# A helical minibinder against a DUF2442 domain

The target, a DUF2442 domain-containing protein from Verrucomicrobiae: MSTLIDKPKSASYSEGYVSIVMESGTDHRFPADQNPRLARGTDRQRKNIVISPFGVHWPDLDEDLSIAGIVRGDFGQFQKPNP

The starting design, a 94-residue minibinder: PTLEDIYLKIVGLVGKDQAFADNAIQIGEDLLNIVRNSTSLKEMEDAMVLLRLAMKEIRHIIRENPKLRKEARRILKRLLEIYAEIKRIHRASQ

Predicted starting complex, target first:
């Protein structure tokens, strides 16, 4: 059995939504407003996304989402907006 | 351990607060060791991703688990020191 993890191919932000295309072809899409850090950013900051095999990162907003979390439906909506 | 091994450990421990706290410093130290033995900027950047995911979980524990809060704050301080060192190595490698 393979232990390969499905990896992001691309990530983008447009019109209020984050879209993540996986190498498998599966798509994940969620409203940025569900994530408190993304909601407080500018469009430019939300568009600046770095992918890795393990997740997606917004450098300007210091936000990270793991692929495992995204697959489970965790887009950061359970985190509190303040310390 | 490989970066994939460490990733699977992190995701497997999410939600298990005491177990995560018990493993978090070792996770950070394993990541630092990988970076210190690496010549790949990509590998160092992937290690930083994993360390940020671990720190995010520790911050969650600080917010939501009063029993572990003091321990988790100490862990976060150490992980931030490790992160700063990884960034220094990454910058020096550019």
């Amino acid at each position: 059995m393979s232990t390969l993890i499905d990896k992001p191919k691309s990530a983008s932000y447009s019109e209020g939504y984050v879209s993540i295309v996986m190498e498998s072809g599966t798509d994940h899409r969620f409203p940025a407003d569900q994530n408190p850090r993304l909601a407080r950013g500018t469009d430019r900051q939300r568009k600046n996304i770095v992918i890795s095999p393990f997740g997606v990162h917004w450098p300007d907003l210091d936000e990270d989402l793991s692929i495992a979390g995204i697959v489970r439906g965790d887009f950061g909506q359970f985190q509190k907006p303040n310390p | 351990p490989t970066l994939e091994d460490i990733y699977l450990k992190i995701v497997g421990l999410v939600g298990k607060d005491q177990a995560f706290a018990d493993n978090a410093i070792q996770i950070g130290e394993d990541l630092l060791n990988i970076v210190r033995n690496s010549t790949s900027l990509k590998e160092m950047e992937d290690a930083m991703v994993l360390l940020r995911l671990a720190m995010k979980e520790i911050r969650h524990i600080i917010r939501e688990n009063p029993k572990l809060r003091k321990e988790a704050r100490r862990i976060l301080k150490r992980l931030l020191e490790i992160y700063a060192e990884i960034k220094r190595i990454h910058r020096a490698s550019q």

The site on the target combined a loop bearing F54, strands carrying H57, E63, D64 and S66, and a helix beginning near A68. From the binder's helix 1, L3, E4, Y7 and V11 lay across target I5, F54 and A68. From helix 3, D46 and L50 met F54, while R52, L53 and K56 faced the strands.

All structures and outcomes here were computed, and no affinity was measured. Each candidate was made by mutating the working design, the best so far, and was compared with it.

## The surface around target F54

The first candidate, E4S/V49D, decreased predicted affinity. Binder E4 had rested against target I5, whereas serine only grazed F54. Binder V49 had lightly touched target S52 and F54; aspartate hydrogen-bonded to S52 but brought a negative charge near target D64. Repulsion, lost packing or both may have outweighed the new bond.

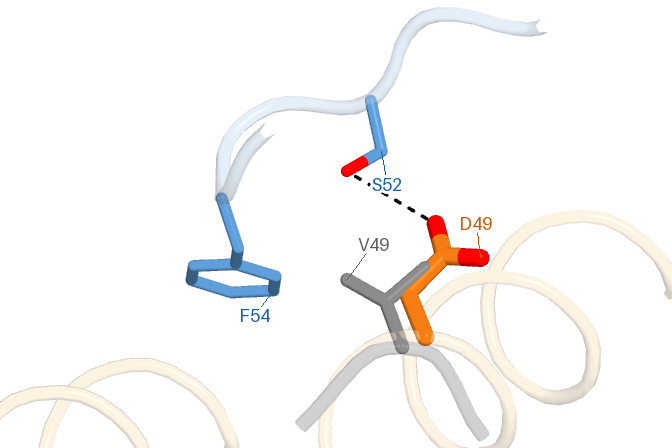
V49D beside target S52 and F54, with the old side chain gray, the new one orange and target residues blue. Each close-up shows one of several predicted models, with close polar atoms joined by dashes; some don't hold up in repeat predictions, and the text doesn't count them.

With Y7D/L53Y, predicted affinity fell sharply, and the binder could no longer be placed reliably. Binder Y7 had covered target I5 and F54 and hydrogen-bonded to the A68 backbone, a double role that a short aspartate could hardly fill. Binder L53 had sat against target S66, where tyrosine may have been too bulky. Either mutation could have been responsible.

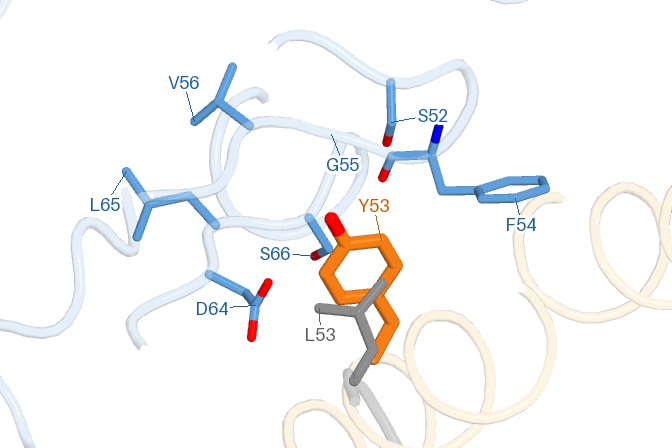
L53Y with target F54, D64, S66 and neighboring residues.

## The strands at target H57, D64 and S66

R52H alone brought a large decrease in predicted affinity. Binder R52 had lain along target H57 and D64, hydrogen-bonding to the former and forming a salt bridge with the latter. Histidine, shorter and mostly neutral, probably could not do both, and no dependable complex emerged.

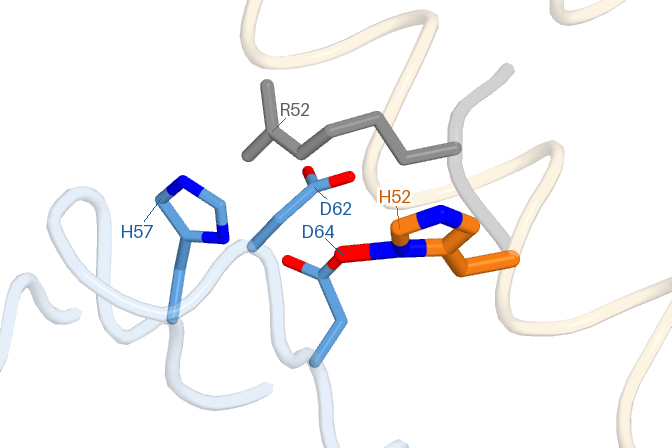
R52H near target H57, D62 and D64.

Predicted affinity also dropped steeply for E4A/R52K, whose placement was uncertain. Lysine kept the positive charge but lacked arginine's flat guanidinium group, which can stack on a ring while donating hydrogen bonds. That shape may have mattered, although alanine also removed the side chain that had met target I5.

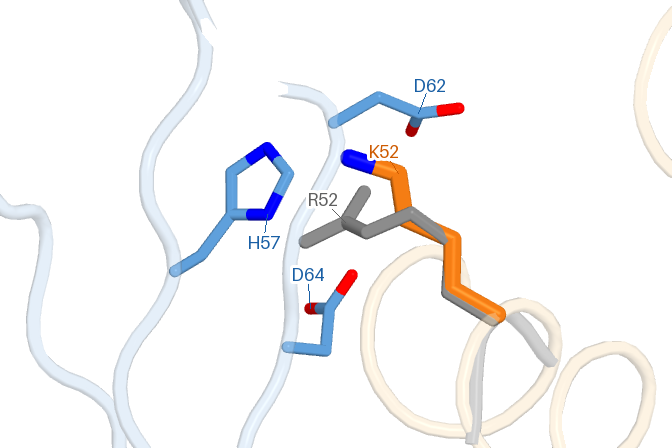
R52K, laid onto the earlier design's pose, near target H57, D62 and D64.

L53H greatly decreased predicted affinity and left the binding mode unresolved. Histidine replaced the leucine against target S66, suggesting that a rigid, polar ring fitted this spot less well than an aliphatic side chain.

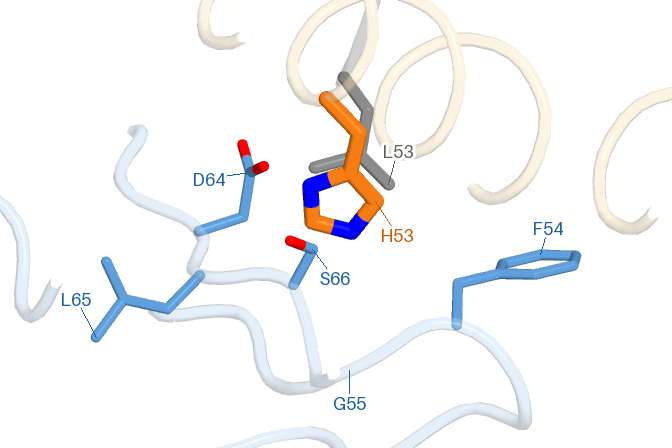
L53H with target F54, D64, L65 and S66.

The charge reversal R52E lowered predicted affinity drastically. No trustworthy arrangement was found, plausibly because a carboxylate would now face target D64, the arginine's former salt-bridge partner.

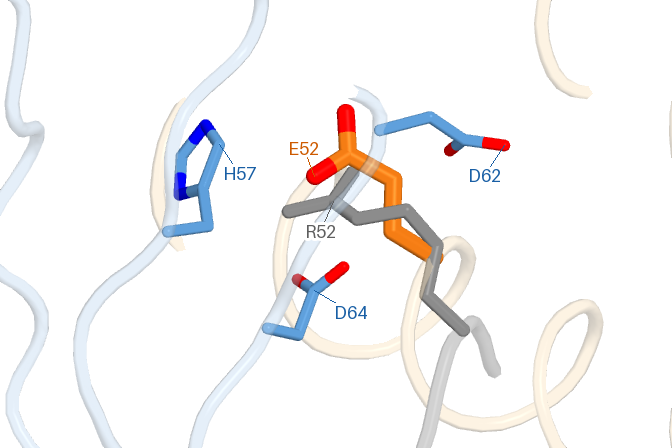
R52E near target H57, D62 and D64.

## The rim at target R72 and K80

V11Q/R63E increased predicted affinity and became the working design. Binder Q11 kept valine's contact with target A68, and its longer, polar side chain added a hydrogen bond to R72. At binder position 63, arginine had only skimmed target Q79 and K80, while glutamate settled against K80. An acid should suit a lysine neighbor, though no salt bridge appeared, and either mutation could have supplied the gain.

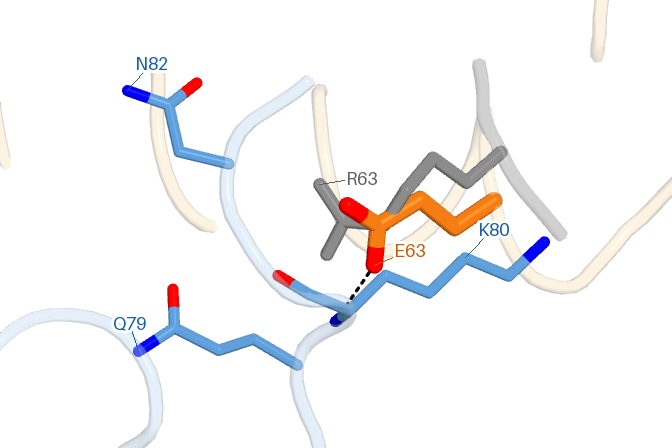
R63E beside target Q79, K80 and N82.

N33E/E63R produced a decrease in predicted affinity. Binder position 33, in helix 2, made no lasting contact with either side chain. The restored arginine hydrogen-bonded to the backbone of target F78 but gave up the packing on K80. This hinted that arginine was the poorer choice there, although an indirect effect of N33E remained possible.

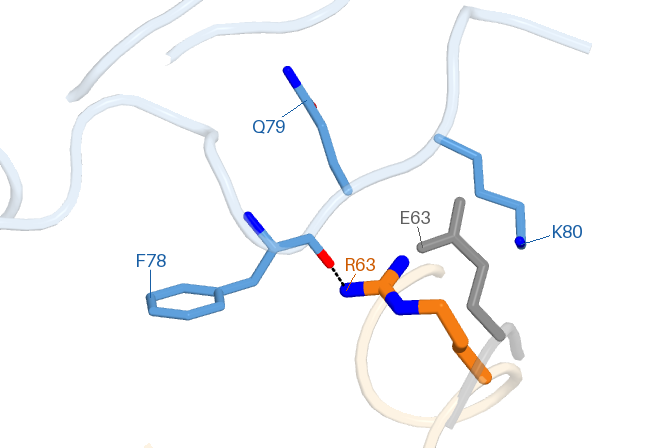
E63R beside target F78, Q79 and K80.

## The middle of binder helix 3

For L50Q/R52F, the decrease in predicted affinity was large, and the complex was poorly defined. Glutamine put a polar amide where binder L50 had met the ring of target F54. Phenylalanine might have packed on target H57, but could not replace the salt bridge to D64. The two effects could not be separated.

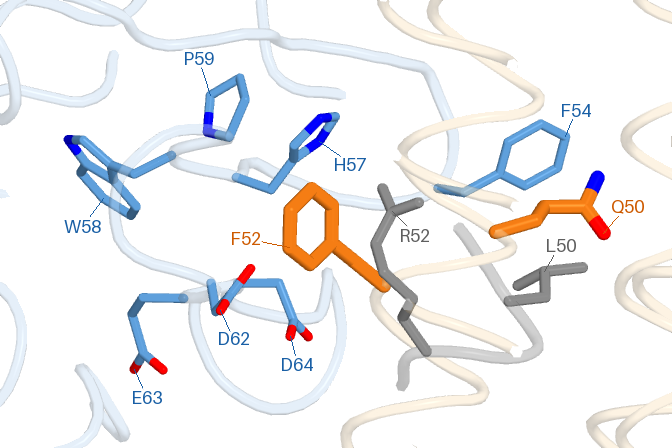
L50Q/R52F with target F54, H57, D64 and neighboring residues.

R52E/H60I likewise sent predicted affinity far down, with no reliable placement. Binder H60 had only brushed target F78. Since R52E had been very damaging alone, the lost salt bridge was a sufficient explanation, and little could be learned about the isoleucine.

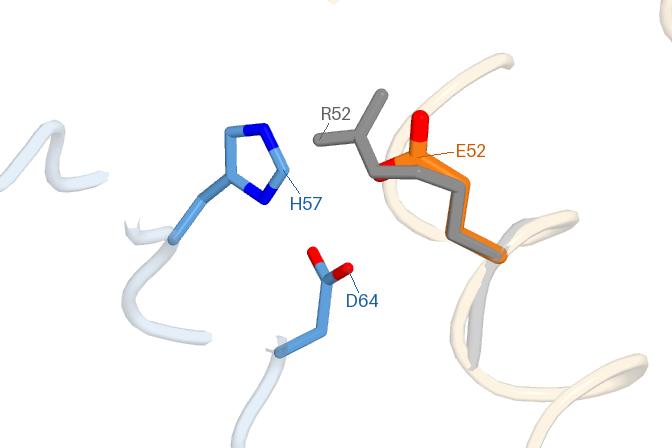
R52E, laid onto the earlier design's pose, near target H57 and D64.

A steep decrease in predicted affinity followed L53K. In the working design, binder L53 nestled among target F54, D64 and S66; with lysine, no convincing complex formed. Even with an acid nearby, the position seemed to need compact, nonpolar packing, consistent with the histidine and tyrosine candidates.

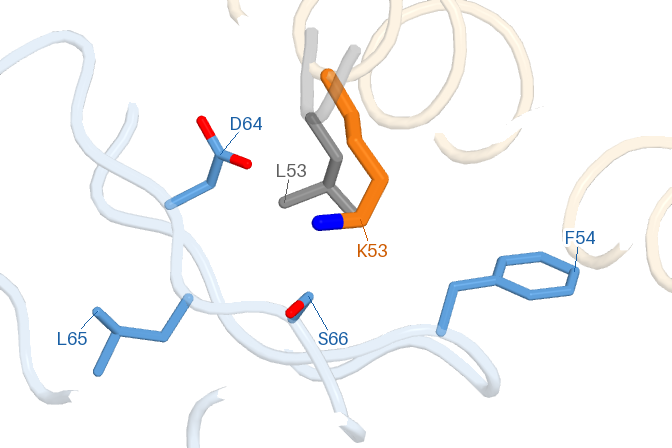
L53K with target F54, D64, L65 and S66.

K56T cut predicted affinity severely. Binder K56 had formed a salt bridge with target E63 and a hydrogen bond to the backbone of D64. Threonine held no persistent contact, presumably being too short to reach either partner.

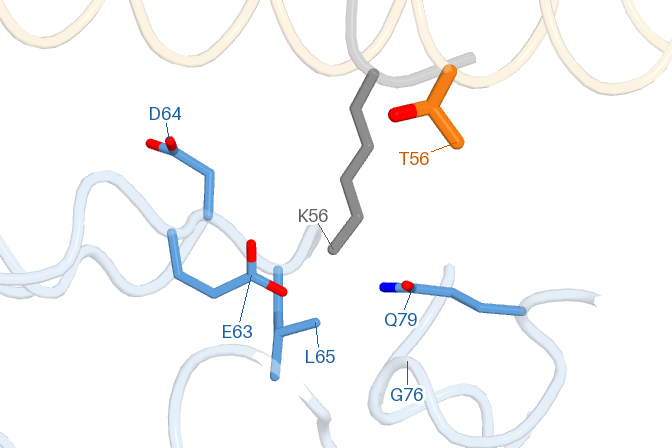
K56T near target E63, D64 and L65.

With K56I, predicted affinity again decreased greatly. Isoleucine did lean on target D64, but offered neither charge nor a hydrogen-bond donor. Together, the two substitutions suggested that the lysine's value lay in delivering an ammonium group to the strand.

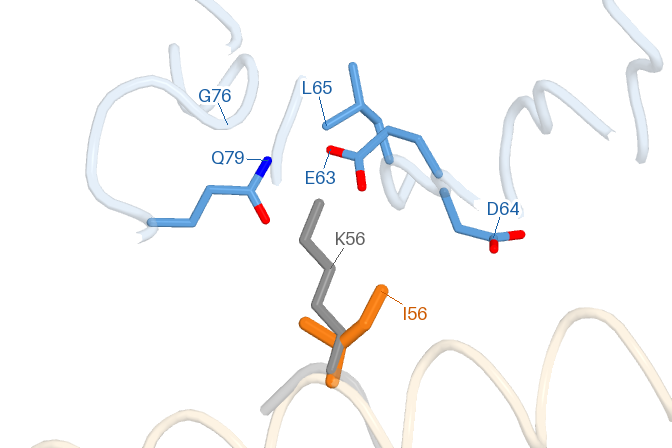
K56I near target E63, D64 and L65.

## Along helix 3, from the target's K80 loop to F54

E63V/E64V left predicted affinity essentially unchanged and was not carried forward. Binder V63 packed against target K80 as glutamate had. Binder V64 lost the faint contacts of E64 with target F78 and K80, and elsewhere binder E4 lost touch with F54. Negative charge apparently was not essential at this rim.

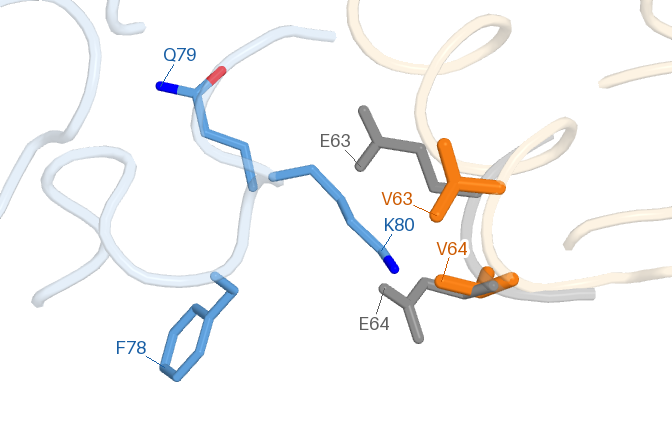
E63V/E64V beside target F78, Q79 and K80.

V49F raised predicted affinity, and this candidate became the working design. Where valine had scarcely reached target S52 and F54, the phenyl ring spread over F54, G55, V56, H57 and D64. Binder D46 lost its contact with F54, but filling an underused surface seemed to more than compensate. Glycine's lack of a side chain may have left room for the ring.

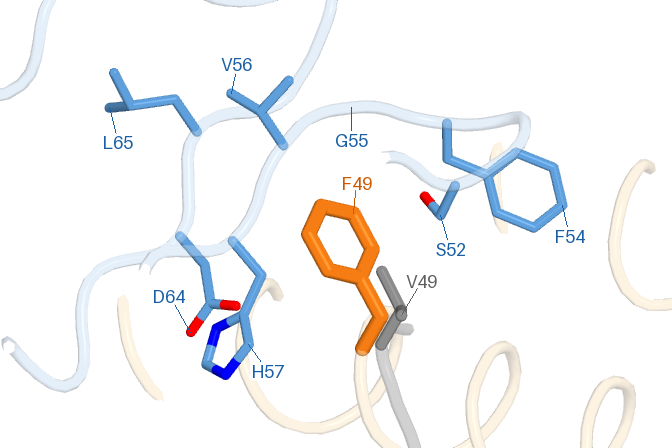
V49F with target F54, G55, V56, H57 and D64.

Predicted affinity decreased heavily with R52I/E63V. Binder I52 still touched target D64, but the salt bridge and the interactions with H57 were gone. Binder V63 stayed against target K80, and a new salt bridge between binder E57 and target R72 did not make up the loss. Because V63 had been tolerated earlier, removal of the arginine was the likelier cause.

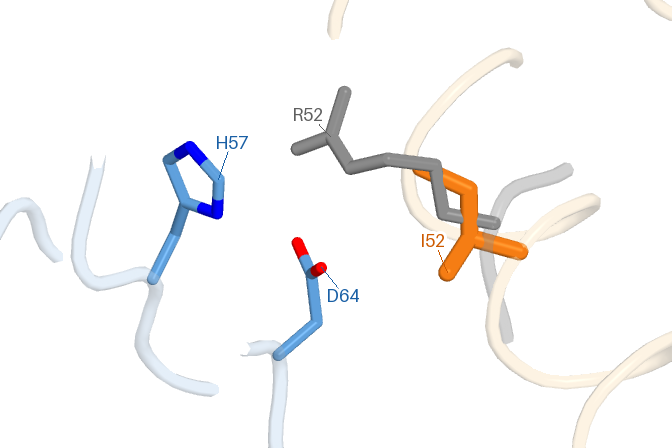
R52I near target H57 and D64.

V14D/F49S decreased predicted affinity. Serine surrendered the ring's broad footprint and merely grazed target S52. In a binder loop, D14 made no stable contact where valine had skimmed target R72, and binder Q11 lost its hydrogen bond to that arginine. Binder L53 gained packing on target F54 and L65. Losing the ring probably contributed, but the changes around R72 may also have counted.

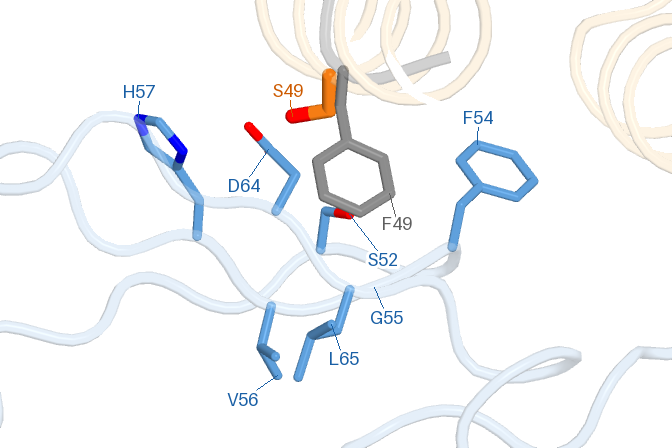
F49S with target S52, F54, G55, V56, H57 and D64.

L50R caused a large fall in predicted affinity, leaving no credible binding mode. Binder L50 had packed against target F54. Arginine can pair with aromatic rings, but here, as with the glutamine tried earlier, a polar side chain seemed a poor substitute for leucine.

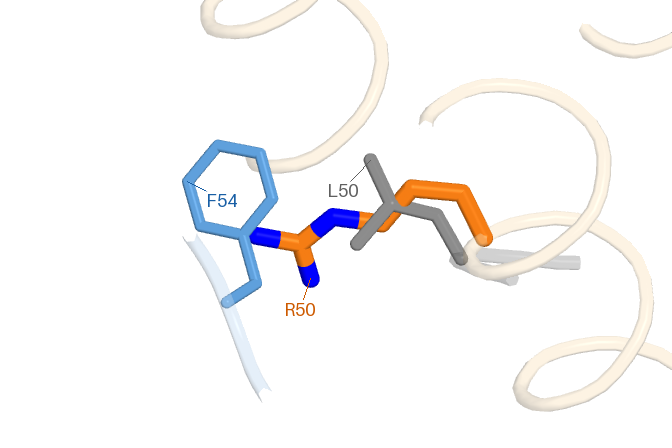
L50R beside target F54.

## The interface as a whole

The best design carried V11Q/V49F/R63E. Its predicted affinity was far higher than that of the starting design, and its interface was modelled with confidence.

Its sequence: PTLEDIYLKIQGLVGKDQAFADNAIQIGEDLLNIVRNSTSLKEMEDAMFLLRLAMKEIRHIIEENPKLRKEARRILKRLLEIYAEIKRIHRASQ

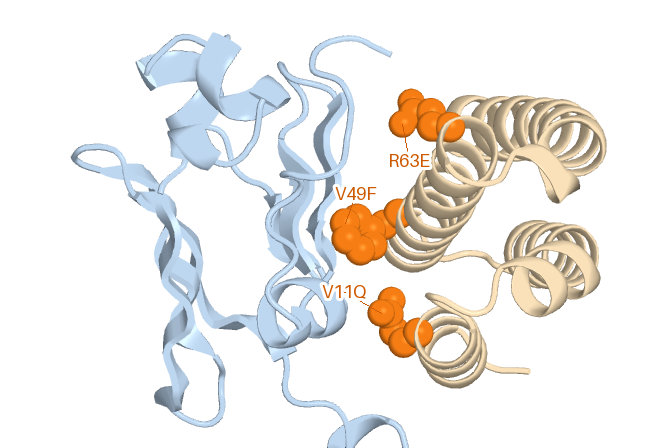
The final complex, with the target pale blue, the binder pale orange and the side chains that differ from the start as orange spheres.

The predictions favored nonpolar cover around target F54, supplied by binder L3, Y7, L50 and L53, with an aromatic ring at position 49 extending over the adjoining strand. Beside it they favored long, positive side chains: binder R52 for target H57 and D64, and binder K56 for target E63 and the D64 backbone. At the rim, binder Q11 reached target R72, while glutamate or valine at position 63 could lie against target K80, though these preferences came only from paired mutations.

The changes to avoid, on these predictions, were replacing R52 or K56 and putting polar or charged side chains at 50 or 53. Small polar residues at 49 and arginine at 63 were also disfavored, with less certainty.